# Replacements in a nanobody against elongation factor Tu

Target, elongation factor Tu from Alphaproteobacteria (possibly a single domain): MDDATVRVHARIHLLTTEDGGRSTPLAGGSSYRPNHNFFDADNREMAIGFVELPDHPIPPGETFDAEIIFLNLSDLGLEASPGLVWRIQEGPKLVGSGEMLAILS

Starting nanobody, numbered sequentially along its chain: QVQLVESGGGLVQAGGSLRLSCAASGFTVSDANNAWFRRAPGKEREFVAAILADDGITFYTDSVKGRFTISRDHAKNTVSLQMNSLRPEDTAVYYCATNDGKRKKQYWGQGTRVTVSA

A model of the two together, with the target as the first chain:
Amino acid sequence: MDDATVRVHARIHLLTTEDGGRSTPLAGGSSYRPNHNFFDADNREMAIGFVELPDHPIPPGETFDAEIIFLNLSDLGLEASPGLVWRIQEGPKLVGSGEMLAILS
Amino acid sequence: QVQLVESGGGLVQAGGSLRLSCAASGFTVSDANNAWFRRAPGKEREFVAAILADDGITFYTDSVKGRFTISRDHAKNTVSLQMNSLRPEDTAVYYCATNDGKRKKQYWGQGTRVTVSA
Repeated sequence: MDDATVRVHARIHLLTTEDGGRSTPLAGGSSYRPNHNFFDADNREMAIGFVELPDHPIPPGETFDAEIIFLNLSDLGLEASPGLVWRIQEGPKLVGSGEMLAILS
Repeated sequence: QVQLVESGGGLVQAGGSLRLSCAASGFTVSDANNAWFRRAPGKEREFVAAILADDGITFYTDSVKGRFTISRDHAKNTVSLQMNSLRPEDTAVYYCATNDGKRKKQYWGQGTRVTVSA
């Protein structure tokens, strides 16, 4: 039985609005499912990851820690490890980057 | 065979500058997400800066914003970290790291030591 889910502790760096990121804060207190792009800007094979947001809004330009539950990293040929850096996108729009700090399960 | 070799470390006085270089072989740096990390004595390794594949968008940890600049050079196939206005708390071993769509693993260099004296 293949258990493809991986829970990680990540640091997320949001672009400022001026640099092309979001125009409004992330709402907070909910699950956020952006596109997680571990490859180049032309890549269309996204990781499925649910970001557990903190209980407060997070404005563009801020950095915050969150746990992320990834479903199918192995299907993309990825091995989760501390130090991975990836693109966080809404549709095709780059809104920030992720930094994998620790593998929890 | 992917290799990352850091260079440019050394001893420098506070307020000074240093440029680290990460020479890459086995892949093209512009096709990969590249980052610098550092490990200070007695501390865990921490993120410093990243430059994303293709479009070259950069991200920095808060403590280095405005002082450090990550860049890459396609012709030399290198990633660099320009470190200005250095402080003693910047003392660490600096590592470059990479992951890209053609590789299934993250790769790390051996590190280069930076010491900032008061």

All structures and effects on binding described here are computational predictions, not measurements.

## Variant 1: N33->S

The predicted effect of the binder replacement N33->S on binding is negative, so the starting design remains the reference. N33, in CDR1, forms a hydrogen bond to the backbone of target V85. With serine there, the binder cannot be reliably placed on the target. Serine also forms hydrogen bonds, but may be too short to make this one.

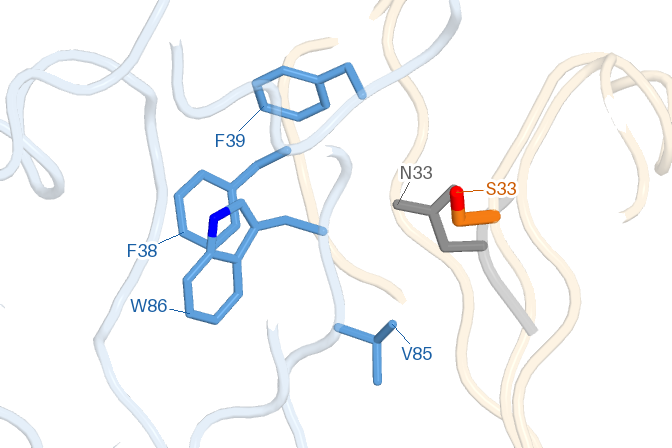
Binder N33->S, with the old side chain in gray, the new one in orange, and target F38, F39, V85 and W86 in blue. These views use one predicted model apiece and draw its polar contacts as dashes; the discussion ignores those that don't recur across predictions.

## Variant 2: G101->L

With G101->L, the binder is predicted to bind the target more readily. Glycine at this CDR3 position only grazes target F39, whereas leucine packs against target F39 and D40. Binder K104 also gains packing against target F39 and a hydrogen bond to the backbone of target L76. The added hydrophobic side chain probably helps seat the loop against the aromatic ring. This variant becomes the reference.

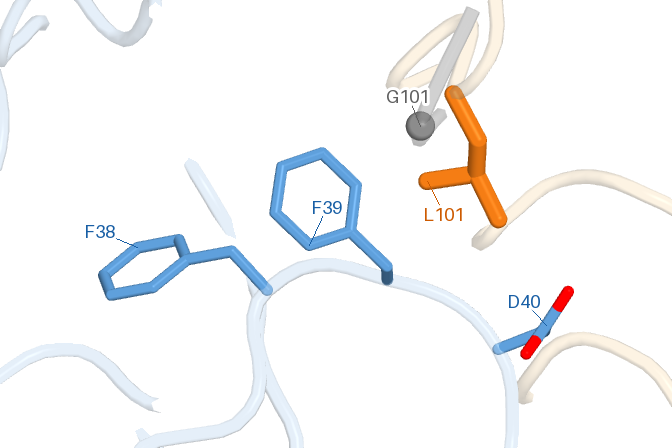
Binder G101->L beside target F38, F39 and D40.

## Variant 3: A53->G

A53->G is expected to destabilize the complex with the target, and the reference is kept. In CDR2, A53 rests against target D40, while glycine makes no lasting contact. Removing the methyl group may cost some packing, and may also make the loop more flexible.

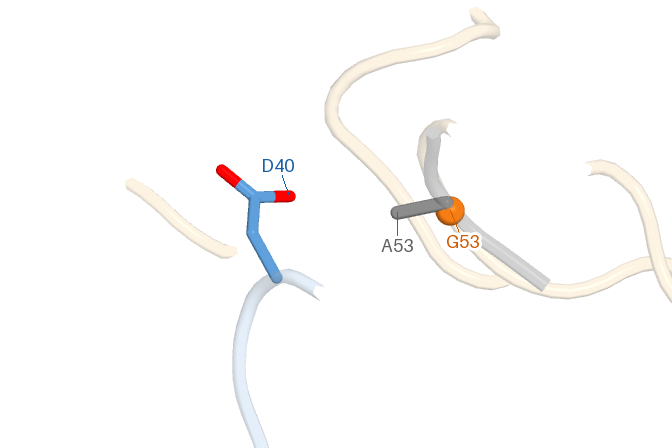
Binder A53->G beside target D40.

## Variant 4: A53->N

The A53->N variant is predicted to bind less avidly than the reference and is set aside. Asparagine exchanges alanine's packing for hydrogen bonds to target D40 and the backbone of target F39, while binder L101 loses its packing against target D40. Polar groups must shed water to pair at an interface, so the new bonds may not repay the lost packing.

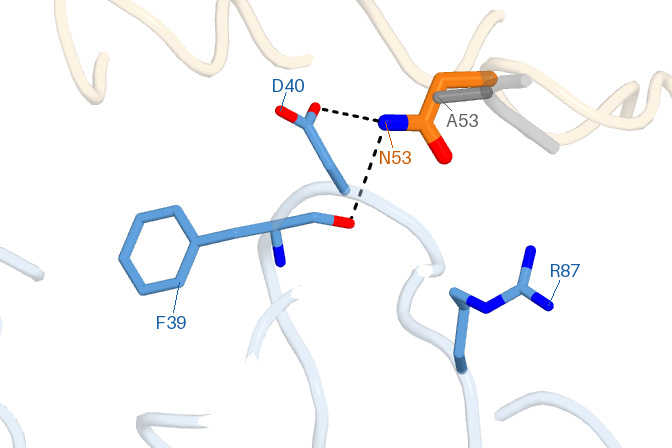
Binder A53->N with target F39, D40 and R87.

## Variant 5: N99->H

Built from the reference, the N99->H variant is predicted to be by far the stronger binder. In CDR3, N99 packs against target L84 and hydrogen-bonds to the backbone of target V85. Histidine keeps only the packing.

Other contacts shift as well. Binder F47, L52 and W108 gain packing against target V85, R87 and G83, respectively, while binder L52 and A53 lose theirs against target L94 and D40. The ring may settle the whole binder into a better fit, although its own contacts do not explain so large a gain. The new reference carries G101->L and N99->H.

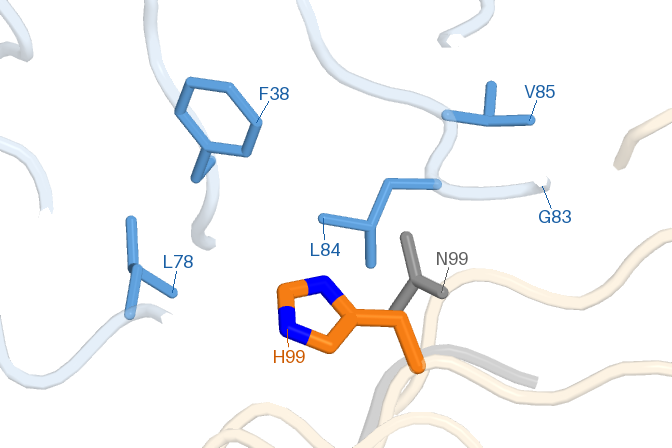
Binder N99->H among target F38, L78, G83, L84 and V85.

## Variant 6: A53->G

In the new reference, the computed effect of A53->G on binding is negative, and alanine stays. A53 now only brushes target R87. Glycine brushes target D40 and R87, and binder L52 gains packing against target V85. These contacts do not account for the decline, which may instead reflect a looser CDR2 backbone.

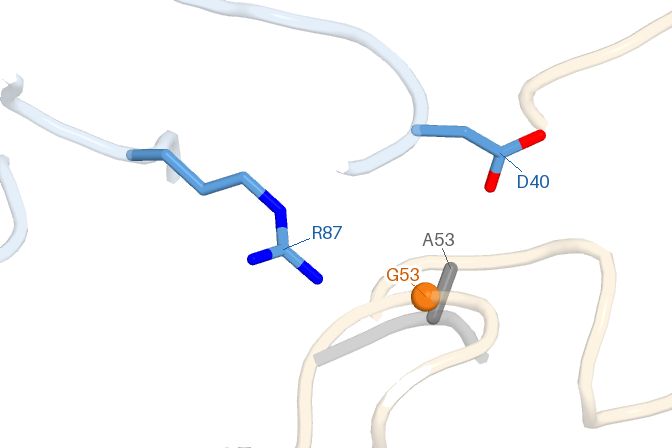
Binder A53->G with target D40 and R87.

## Variant 7: D54->S and K104->R

With D54->S and K104->R, the binder is predicted to bind about as before, so the reference stands. In CDR2, serine removes a negative charge near the similarly charged target D40. In CDR3, arginine reproduces lysine's packing against target F39 and G77 and its hydrogen bond to the backbone of target L76. Both replacements may be neutral, or their effects may cancel.

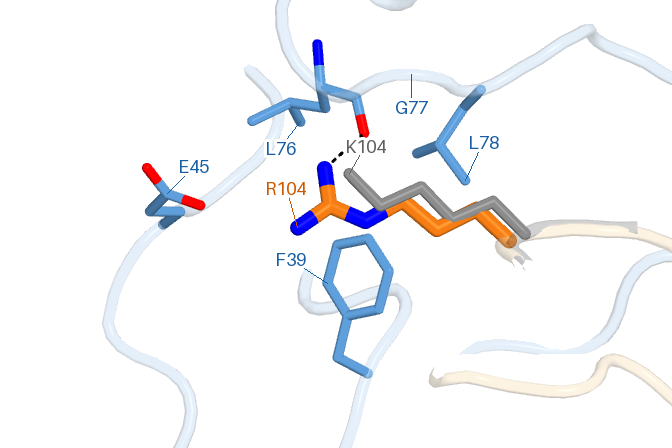
Binder K104->R with target F39, E45, L76, G77 and L78.

## Variant 8: H99->V

H99->V greatly destabilizes the modelled complex and is not kept. Histidine packs against target L84, which the shorter, branched valine scarcely reaches. Binder L52 and A53 regain the contacts with target L94 and D40 that they had with asparagine at position 99. This reversal suggests that histidine supports an arrangement that neither smaller side chain maintains.

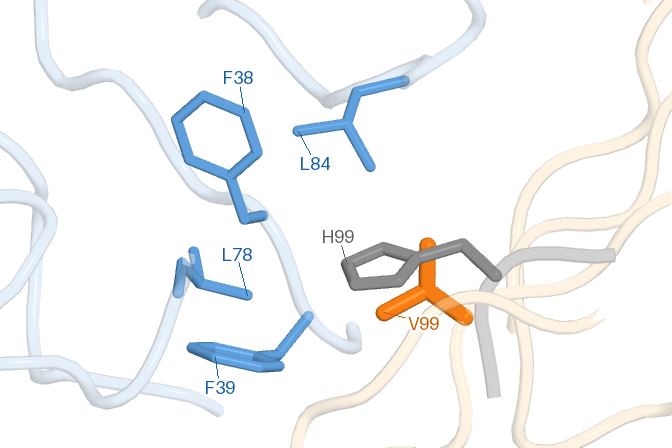
Binder H99->V among target F38, F39, L78 and L84.

## Variant 9: D54->G and I57->V

The variant with D54->G and I57->V is expected to bind more avidly than the reference. Both lie in CDR2. Glycine removes the negative charge near target D40 and makes no persistent contact, while valine preserves isoleucine's packing against target L94.

Relief of repulsion is plausible, but variant 7 removed the same charge without a net gain. Glycine's backbone freedom or valine's smaller size may therefore matter, and neither replacement can be credited alone. Both join G101->L and N99->H in the reference.

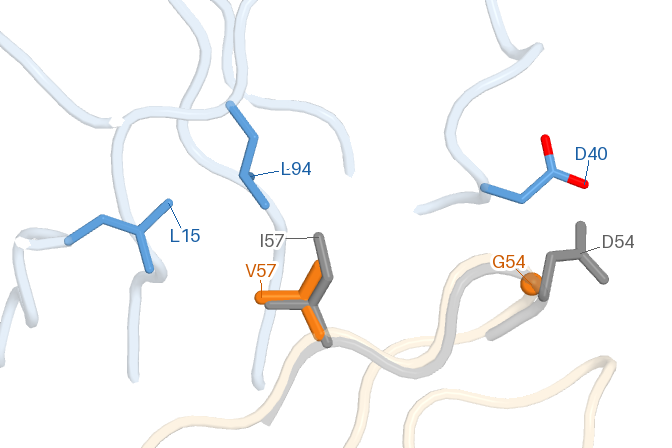
Binder I57->V and D54->G with target L15, D40 and L94.

## Variant 10: N33->D

Derived from this reference, the N33->D variant is predicted to be much the weaker binder and is dropped. N33 hydrogen-bonds to the backbone of target V85, but aspartate yields no dependable bound arrangement. The two side chains are nearly the same shape, so the likely cause is the loss of the amide's hydrogen bond donor, the added charge, or both.

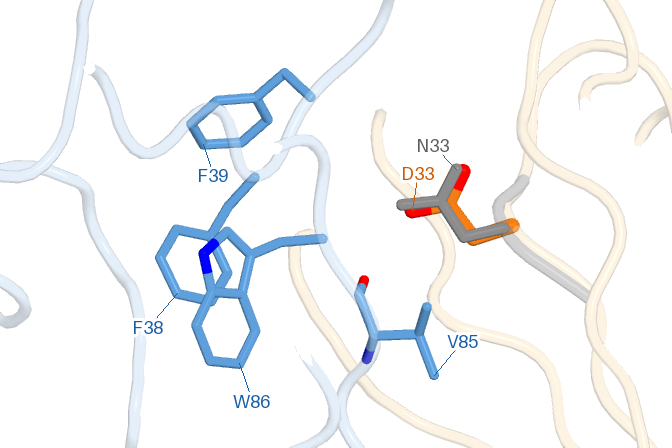
Binder N33->D with target F38, F39, V85 and W86.

## Variant 11: A53->G

With glycine now at binder position 54, the predicted effect of A53->G on binding is negative. Alanine lightly touches target D40 and R87, and glycine only the latter. Binder H99 gains packing against target F38, while binder F47 loses it against target V85. Since glycine fares worse whether or not alanine packs against the target, alanine probably helps hold the loop's shape. The reference retains it.

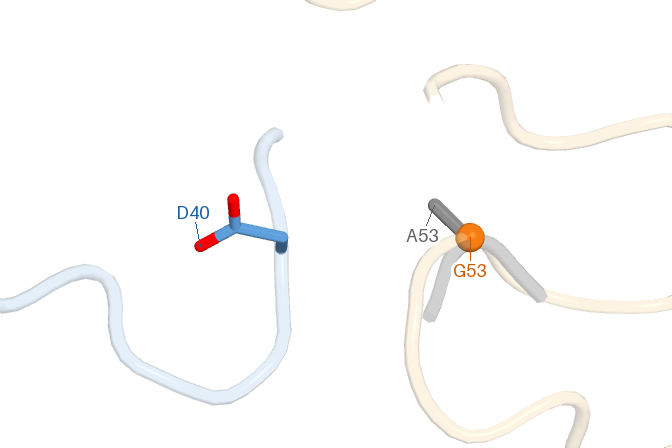
Binder A53->G near target D40.

## Variant 12: F59->T and Q106->T

Carrying F59->T and Q106->T, the binder is predicted to bind far less readily, and neither replacement is kept. In CDR2, the F59 ring spans target H13, L15, G96 and S97, whereas threonine offers only a hydrogen bond to target S97. In CDR3, Q106 hydrogen-bonds to the backbone of target G83 and packs against target L84, both of which threonine merely skims. Binder F47 also loses its packing against target V85. Either shortened side chain could account for much of the loss.

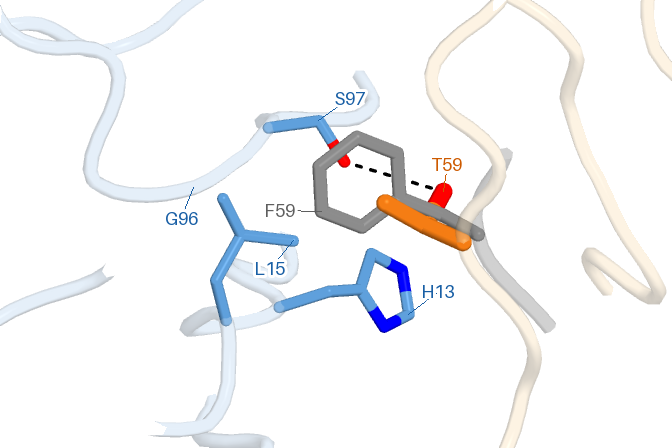
Binder F59->T with target H13, L15, G96 and S97.

## Variant 13: D100->L and L101->G

Together, D100->L and L101->G are computed to destabilize the complex severely, so the reference is unchanged. In CDR3, D100 has no regular target contact, and leucine there only grazes target F39. Glycine at 101 gives up packing against target F39 and D40. Binder K104 also loses its packing against target F39, though binder A53 gains some against target D40. A leucine at 100 apparently cannot stand in for the one at 101, and may carry a cost of its own.

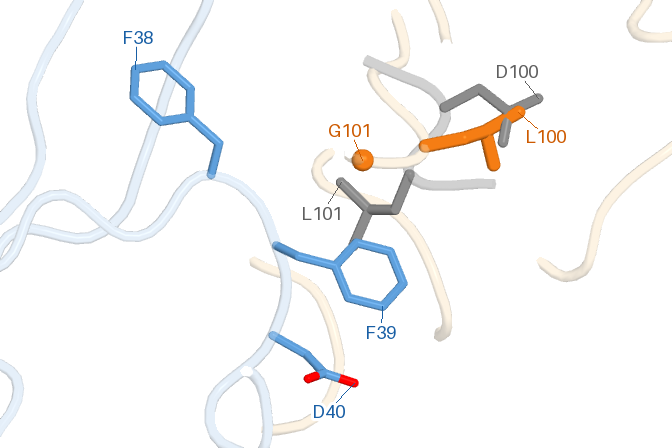
Binder L101->G and D100->L beside target F38, F39 and D40.

## Variant 14: D100->L and Q106->R

The variant with D100->L and Q106->R is expected to bind far less avidly than the reference and is discarded. Binder position 100 still has no stable contact. Arginine hydrogen-bonds to target S81 and the backbone of target P82 and G83, and packs against target G83 instead of L84.

Meanwhile, binder W108 loses its packing against target G83, and binder K104 loses its contacts with target F39 and L76. These disturbances may outweigh the added hydrogen bonds, but this pair does not show which replacement is responsible.

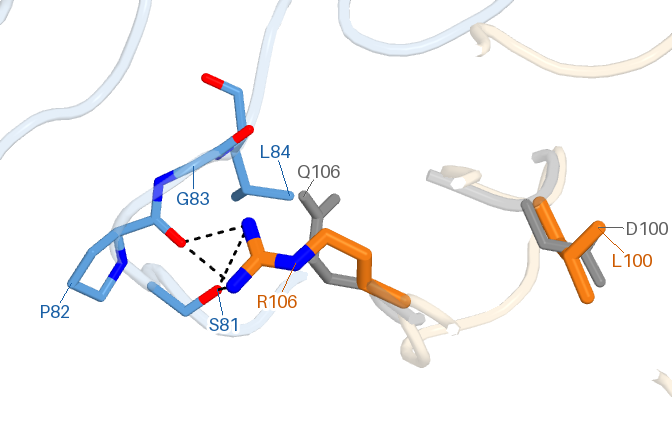
Binder Q106->R and D100->L with target S81, P82, G83 and L84.

## Variant 15: L52->V

Compared with the reference, the L52->V variant is predicted to be a far weaker binder, so leucine stays. L52, in CDR2, lies against target L94, and with valine no convincing complex emerges. Both side chains are hydrophobic, which suggests that leucine's longer reach or different branching is important.

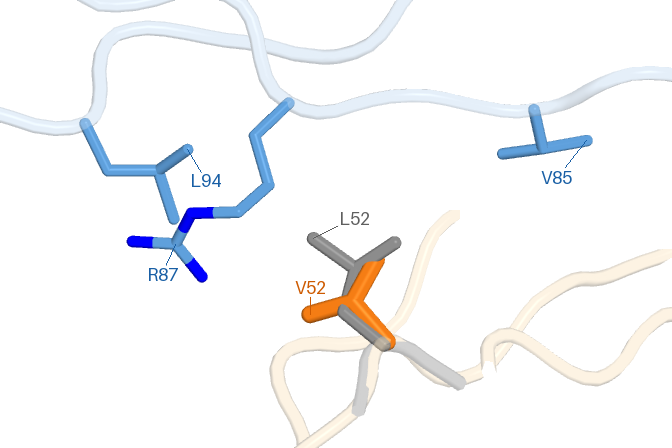
Binder L52->V with target V85, R87 and L94.

## Variant 16: Q106->R

The predicted effect of Q106->R alone on binding is strongly negative, and glutamine is retained. Arginine packs against target G83 and L84, but the backbone hydrogen bond moves from target G83 to P82. As in variant 14, binder framework residue W108 loses its packing against target G83. Arginine is thus sufficient for a large loss, perhaps because its bulk displaces that tryptophan.

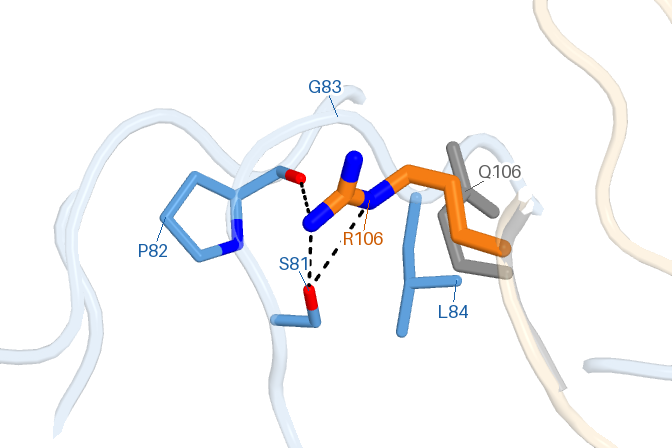
Binder Q106->R beside target S81, P82, G83 and L84.

## Variant 17: N33->D and L101->R

With N33->D and L101->R, the binder is expected to bind far less readily, and the reference stands. N33 bonds to the backbone of target V85 and L101 packs against target F39 and D40, but the variant has no trustworthy placement to compare. N33->D had a similar effect alone, so arginine does not rescue it, and its own effect remains unknown.

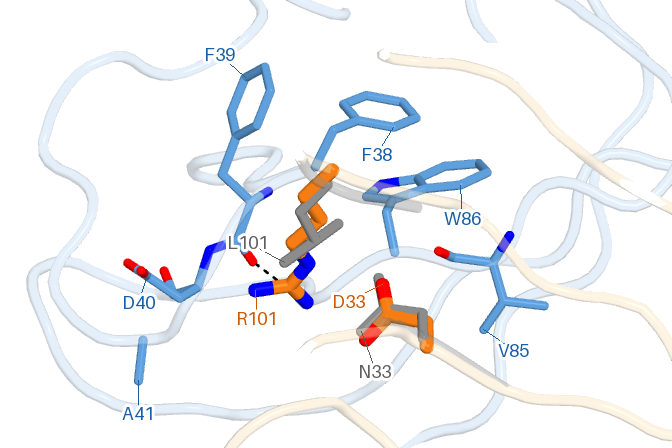
Binder L101->R and N33->D with target F38, F39, D40, A41, V85 and W86.

## Variant 18: A35->F

A35->F is predicted to destabilize the complex greatly and is not adopted. A35, in CDR1, makes only glancing contact with target V85, and phenylalanine leaves the binder's position uncertain. There is probably too little room for an aromatic ring, either at the interface or within the nanobody.

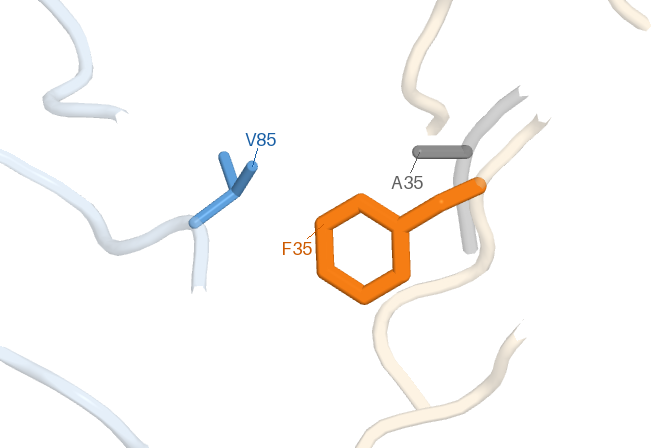
Binder A35->F beside target V85.

## The design with D54->G, I57->V, N99->H and G101->L

Variant 9 is the best design overall. Its predicted binding is far better than that of the starting nanobody, and its interface is modelled with confidence.

Final sequence: QVQLVESGGGLVQAGGSLRLSCAASGFTVSDANNAWFRRAPGKEREFVAAILAGDGVTFYTDSVKGRFTISRDHAKNTVSLQMNSLRPEDTAVYYCATHDLKRKKQYWGQGTRVTVSA

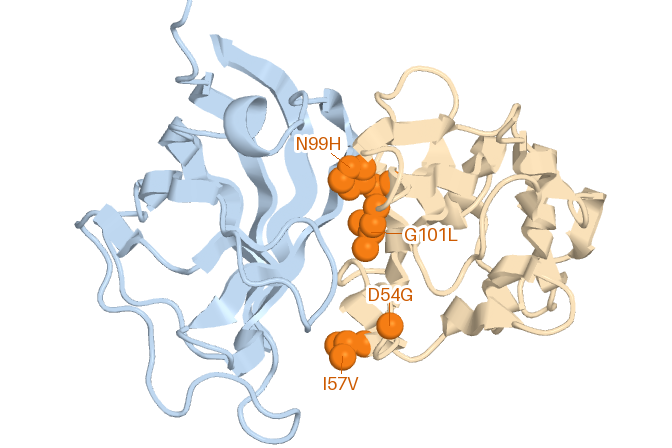
The whole final complex, with the target in pale blue, the binder in pale orange and the side chains that differ from the start as orange spheres.

## What this target wants from a binder

The predictions favor a binder that engages the target strand from G83 to V85 with closely fitted side chains. These are a neutral amide at binder N33 for the backbone of target V85, a histidine ring at 99 against target L84, and glutamine at 106 for the backbone of target G83. Binder framework residues F37, F47 and W108 also pack along this strand, though they are untested.

At the target loop containing F39 and D40, the predictions favor leucine at binder position 101, supported by the long side chain of K104. In CDR2, they favor leucine at 52 against target L94, alanine at 53, and G54 and V57 as a pair. The binder's F59 ring appears worth keeping, although it is never replaced alone, and the salt bridge from binder D55 to target R87 is untested.

The predictions disfavor serine or aspartate at binder position 33, an aromatic ring at 35, valine at 52 or 99, glycine or asparagine at 53, and arginine at 106. Against this target, they tend to reward well-fitted packing over extra hydrogen bonds that come at a neighboring contact's expense.